The target is the ligase-associated DNA damage response endonuclease PdeM, from Pseudomonadota.

Target sequence: MADEREVLVAGEPVLLHAERALFWPRARTLVIADLHLGKADHFRRAGIALPVGGTSHDLERLDALLELTGAERLLVLGDLLHGEIPEAPWLARWYAFRNRWASLLVDVVAGNHDRVLRRHPERAASMGLTLHAPYVHEAPFLFVHAAEDAPVGGEGYVLAGHLHPVLRLPGLPRLPVFRFADVGILPAFTTFAGGMPFDPVRDERVFVCAPGALVEMPVA

Starting minibinder: MKLLDPQDQRNFDYYLELYNKIAAALAGMGPGDDPGEIRAHEDMLAHLSNRLQALIERDARRRAAAQ

Predicted starting complex, target first:
């Protein structure tokens, strides 16, 4: 069983999970960012040798999180897809996932790479998705793909993805993190996304995702 | 374990918490689990062990200098 931690975000209890997901118990909603379906397949077709993992691995991680949390809804903060591949092998794996979770509601706040879904709502419907843009407001949260997508003067604590935050610590590989400051930024869910290192700011809370562990890092 | 330098102490406590959680997770894994996941846990423990040891050695040097 992977590690998790209850945290108050904007006064709302949520569970942060070492597998790079946020569970919102009151809404029975599992929240992830930057799934990038098809990224590993795209790299393999370009001849890039990849280690273990890929779309099937990320969907198996999602299966485990859904079983653990009992979530009734999956909310994806953008970049569900990587590229346009009409007959891509990942699509078959996605349909298998949807069949395993036929009652699961899947909401997507559309991101940069989701343009084909926004242009073709029938494709989103066939994939079992409900698309939102540029945000979803469910108090106390304002869900967006990127923080700049939040409406000026909008209500709610912003939760976003897009930045793929990682920490660089001496002698350790880059570790994905949750960041909570004026806005909250989720780590990229996919194991194949590169990360963007950052310097933590004063009063920021940072939660590091490591194999089997979620630990808050002290920020001075 | 108490270290003389407060920043080293904060880093030590942080790395030790990660180590203990990962070690506990690994202890619950077995032959039916994905070997790649087991290796990821083992590799991270090795990294953390090196960091913890480096902090212990730094503290020993500080104590020797303070006599």
């Amino acid at each position: 069983m992977a590690d998790e931690r209850e945290v108050l975000v904007a006064g709302e209890p949520v569970l942060l999970h070492a597998e790079r997901a946020l569970f919102w118990p009151r809404a029975r909603t599992l929240v992830i960012a930057d799934l990038h379906l098809g990224k590993a397949d795209h790299f393999r077709r370009a001849g890039i040798a990849l280690p273990v993992g890929g779309t099937s691995h990320d969907l198996e991680r999602l299966d485990a999180l859904l079983e653990l949390t009992g979530a009734e809804r999956l909310l994806v903060l953008g970049d569900l897809l990587h590229g346009e591949i009409p007959e891509a092998p990942w699509l078959a794996r996605w349909y298998a996932f949807r069949n395993r979770w036929a009652s699961l509601l899947v909401d997507v706040v559309a991101g940069n790479h989701d343009r084909v879904l926004r242009r073709h709502p029938e494709r989103a419907a066939s994939m079992g998705l409900t698309l939102h843009a540029p945000y979803v407001h469910e108090a106390p949260f304002l869900f967006v793909h990127a923080a700049e997508d939040a409406p000026v003067g909008g209500e709610g604590y912003v939760l976003a993805g897009h930045l793929h935050p990682v920490l660089r610590l001496p002698g350790l590989p880059r570790l994905p993190v949750f960041r909570f400051a004026d806005v909250g930024i989720l780590p990229a869910f996919t194991t194949f996304a590169g990360g963007m290192p950052f310097d933590p700011v004063r009063d920021e809370r940072v939660f590091v995702c490591a194999p089997g562990a979620l630990v808050e890092m002290p920020v001075a | 374990m108490k270290l003389l330098d407060p920043q080293d102490q904060r880093n030590f406590d942080y790395y030790l918490e990660l180590y203990n959680k990962i070690a506990a997770a690994l202890a619950g894994m077995g032959p039916g689990d994905d070997p790649g996941e087991i290796r990821a846990h083992e590799d991270m423990l090795a990294h953390l062990s090196n960091r913890l040891q480096a902090l212990i050695e730094r503290d020993a040097r500080r104590r020797a200098a303070a006599q």

All the structures and binding effects described here are predicted by computation, and none has been measured.

What does L18M do in the binder's first helix? Predicted affinity falls. In the starting design, which serves as the first template, L18 rests against the target's V215, while the methionine version cannot be placed on the target with confidence. Both side chains are hydrophobic, so the spot may prefer branched leucine to a longer, more flexible chain.

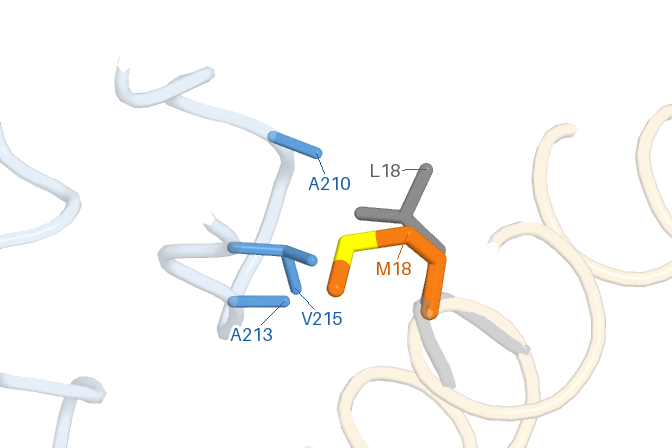
L18M overlaid on the template's pose, with the old side chain in gray, the new one in orange, and target residues A210, A213 and V215 in blue. Here and below, any dashes link polar atoms that lie close in one sampled model; some don't hold up in repeat predictions, and the text doesn't count them.

How does a larger aromatic ring fare, with Y15W? The edit is computed to be unfavorable. The binder's Y15 lies against the target's L172, and with tryptophan no reliable binding arrangement emerges. The double ring may be too bulky here, and the template keeps its tyrosine.

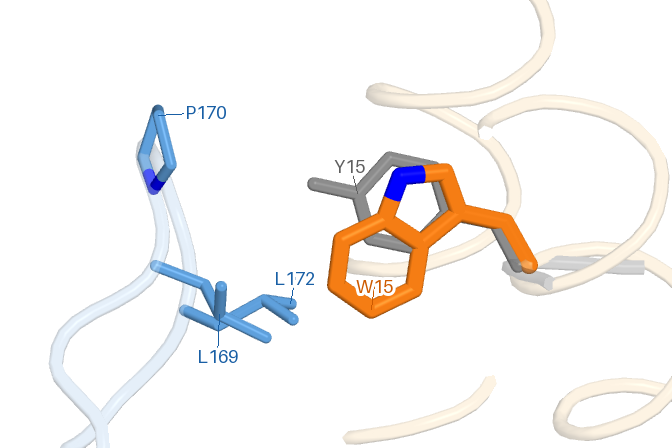
Y15W overlaid on the template's pose, beside target residues L169, P170 and L172.

What about H47I, in the binder's second helix? It is expected to reduce affinity. H47 hydrogen bonds to the backbone of the target's G171 and contacts L172 and P173 in the same loop. An isoleucine side chain offers neither that bond nor a flat ring, though this design's modelled complex is too uncertain to show which matters.

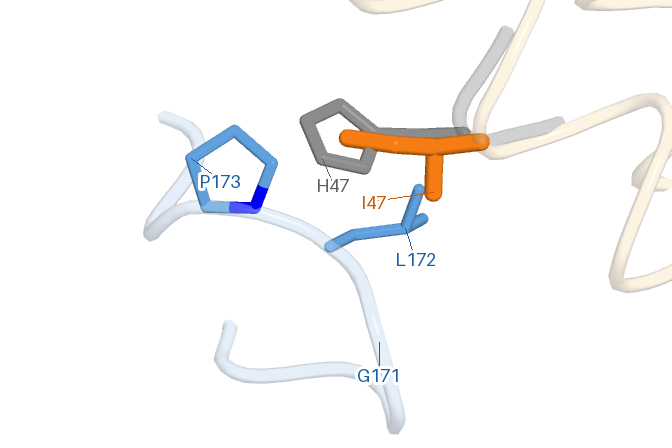
H47I with target residues G171, L172 and P173.

What happens when E37F replaces a charge in the second helix with an aromatic ring? Predicted affinity drops. The binder's E37 sits near the target's E19, so removing it should relieve some repulsion between negative charges, yet the design has no dependable placement. The contacts do not explain this result, and E37 stays.

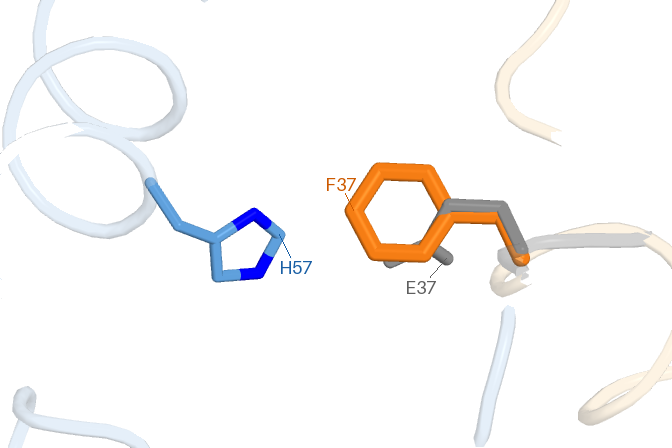
E37F overlaid on the template's pose, with target residue H57.

Does A25N, in the first helix, make a difference? It is computed to be favorable, and this design becomes the template. Alanine only grazes the target's G212, whereas asparagine settles against it. Glycine leaves its backbone exposed, which plausibly suits a small polar partner with more reach than alanine.

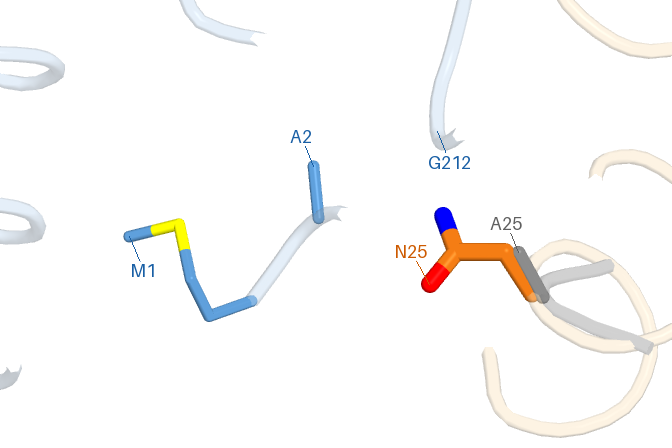
A25N with target residues M1, A2 and G212.

What if N25Q lengthens that side chain by one carbon? Predicted affinity falls sharply. Glutamine carries the same amide as the asparagine that meets the target's G212, but the binder's position becomes uncertain. This suggests that the amide has to sit at a particular distance from the helix, and N25 is retained.

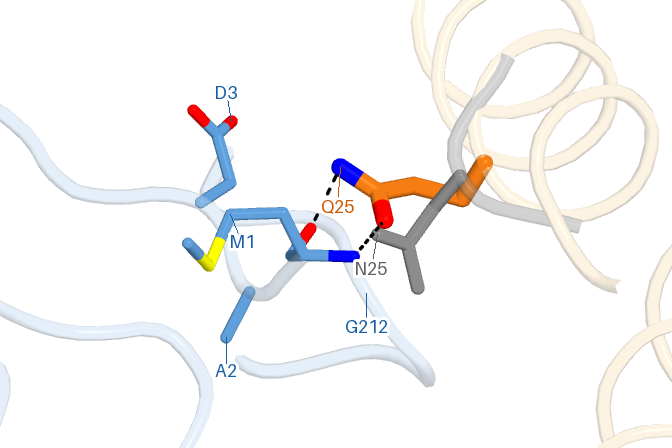
N25Q with target residues M1, A2, D3 and G212.

How does asparagine do one turn earlier, with I22N? This edit is expected to reduce affinity greatly. The binder's I22 only brushes the target's A210, P211 and A213, yet replacing it leaves no well-defined complex. Such light contacts hardly account for the loss. Isoleucine may also help hold the binder's helices together, a job that suits polar asparagine poorly.

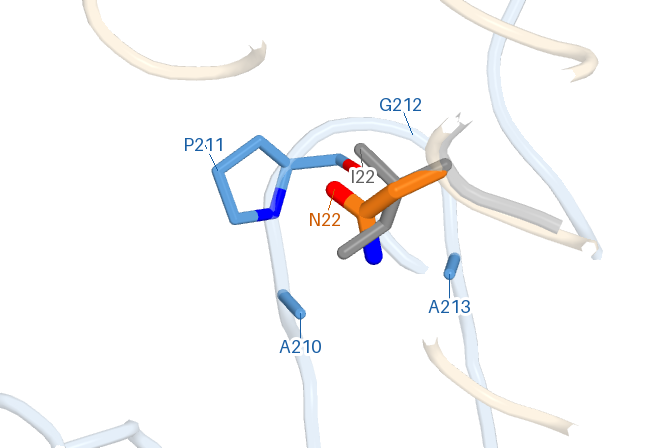
I22N overlaid on the template's pose, near target residues A210, P211, G212 and A213.

What comes of K21V, also in the first helix? It is computed to be strongly unfavorable. K21 forms a salt bridge with the target's D3, hydrogen bonds to the backbone of its L214, and lies along its A213 and V215. The valine design yields no trustworthy structure of the pair, but a short, uncharged side chain cannot make either polar interaction, which is the likely cost.

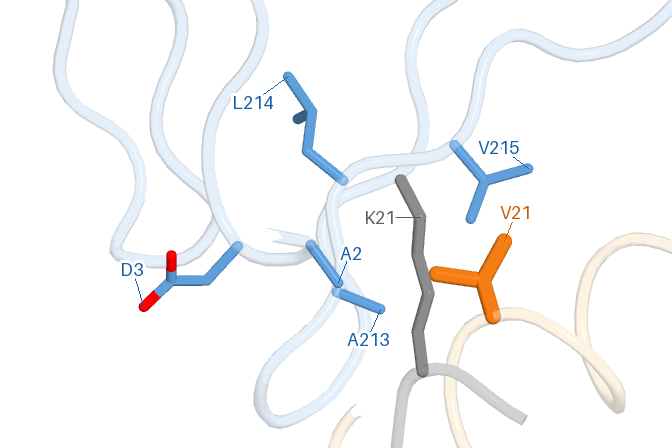
K21V with target residues A2, D3, A213, L214 and V215.

And if Y14L trades a ring in the first helix for a smaller aliphatic group? Predicted affinity rises substantially, making this design the new template. Tyrosine contacts the target's L169, V215, E216, M217 and P218. Leucine keeps V215, M217 and P218, and the binder's R10 now reaches the target's P218 and A220. A compact hydrophobic residue may let the helix sit better against the end of the target chain, even while touching less of it directly.

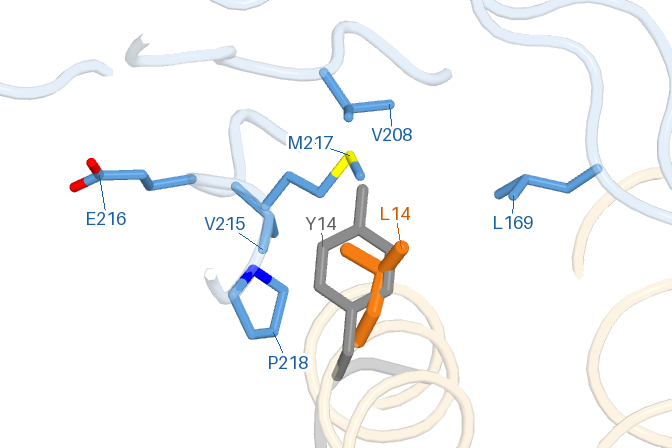
Y14L with target residues L169, V208, V215, E216, M217 and P218.

What does E17W do one turn along the helix? A large fall in affinity is predicted. The binder's E17 leans on the target's V215, a hydrophobic residue that might seem a natural partner for tryptophan, but the new design finds no convincing fit. Since the binder's L14, L18 and K21 also gather around that valine, there may be no room for so large a ring.

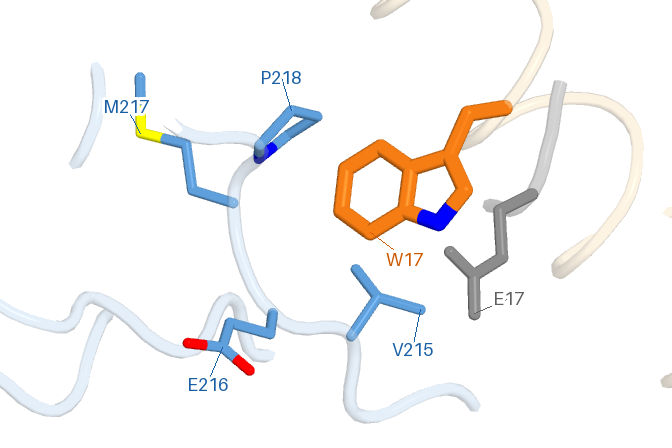
E17W with target residues V215, E216, M217 and P218.

How does tryptophan fare in the second helix, as H47W? The edit is expected to reduce affinity. In the current template, H47 touches the target's L172 and P173. Tryptophan holds only P173, and a new contact between the binder's A40 and the target's P211 apparently does not compensate. Together with H47I, this suggests that histidine's size and polarity suit the loop better than a more hydrophobic group.

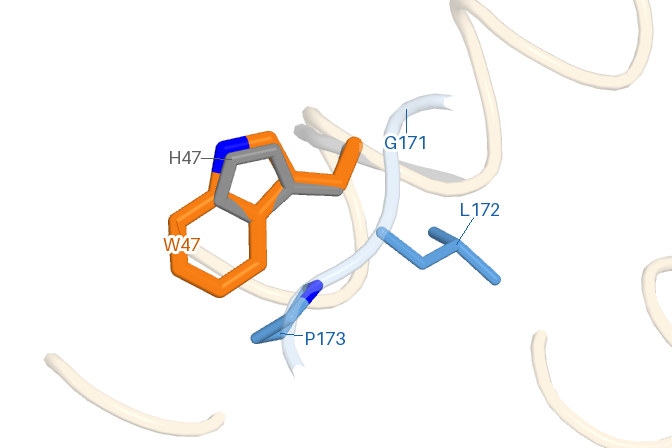
H47W with target residues G171, L172 and P173.

What if N25L swaps the amide for a nonpolar group of similar size? Predicted affinity falls steeply. Both residues contact the target's G212, but in this template asparagine also hydrogen bonds to the backbone of the target's M1, which leucine's side chain cannot do. The binder's E37 is no longer close to the target's E19, yet that does not rescue the design. Taken with alanine and glutamine, leucine suggests that this position needs both polarity and a particular length.

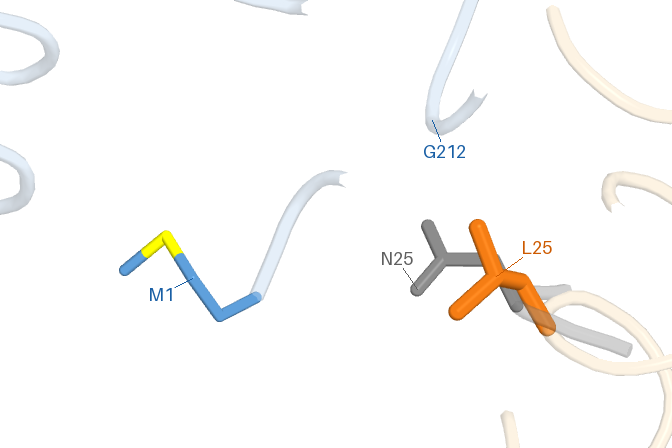
N25L with target residues M1 and G212.

Does moving a branch point matter, with L48I in the second helix? The change is computed to be unfavorable, so L48 stays. Either side chain meets the target's L172, but the binder's R10 loses touch with the target's P218. Isoleucine branches closer to the backbone and may shift how the binder sits, with effects that reach the other helix.

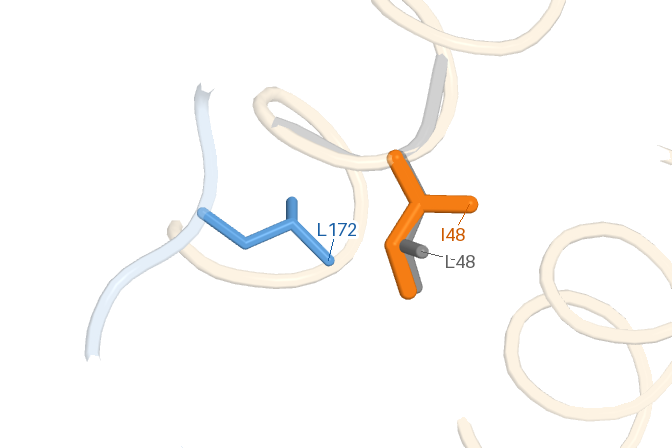
L48I with target residue L172.

What happens when R51A shortens a long, charged side chain in the second helix? It is expected to enhance affinity, and the edit joins the template. Arginine hydrogen bonds to the backbone of the target's P170 and lies across its P170, G171 and L172, while alanine touches only G171. The binder's Y15 now takes over the bond to that backbone, and its L14 and A40 gain contacts with the target's L169 and P211, respectively. Removing arginine probably lets the loop settle against the rest of the binder.

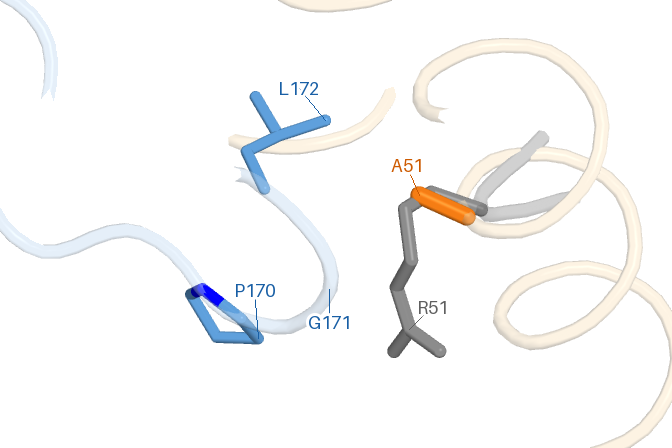
R51A with target residues P170, G171 and L172.

What about introducing arginine earlier in that helix, with H41R? Predicted affinity is essentially unchanged, and the template keeps H41. Histidine and arginine both rest against the target's P211, and the added charge finds no new partner, which may be why the swap is neutral.

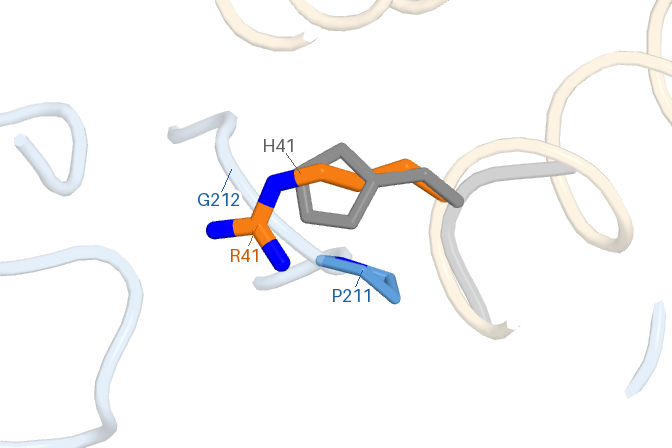
H41R with target residues P211 and G212.

The best design overall carries Y14L, A25N and R51A. Its interface is modelled with confidence, and its predicted affinity is far above that of the starting design.

Final sequence: MKLLDPQDQRNFDLYLELYNKIAANLAGMGPGDDPGEIRAHEDMLAHLSNALQALIERDARRRAAAQ

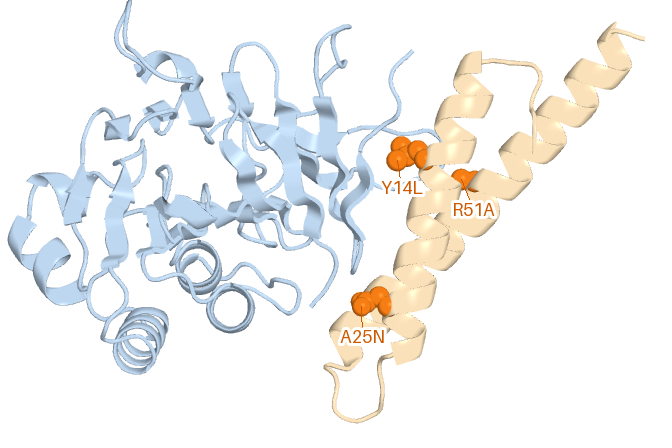
The final complex, with the target in pale blue, the binder in pale orange, and the side chains that differ from the start as orange spheres.

For PdeM, the predictions favor a first helix that covers the target's hydrophobic surface around V215 with compact side chains, namely the binder's L14 and L18. Beside them, they favor precisely placed polar groups: K21 to reach the target's D3 and L214 backbone, and N25 to meet its G212. Against the target loop from L169 to P173, the preferred binder residues are Y15, H47, L48 and a small side chain at position 51. The binder's M44, never varied, spans the target's P173, L175 and P211, while binder position 41 accepts histidine or arginine.

The predictions disfavor tryptophan at binder positions 15, 17 and 47, asparagine in place of I22, and the hydrophobic replacements tried for K21, N25, E37 and H47. Even the conservative edits L18M, N25Q and L48I lower computed affinity, so this surface appears to ask for a close match in side-chain shape as well as chemistry.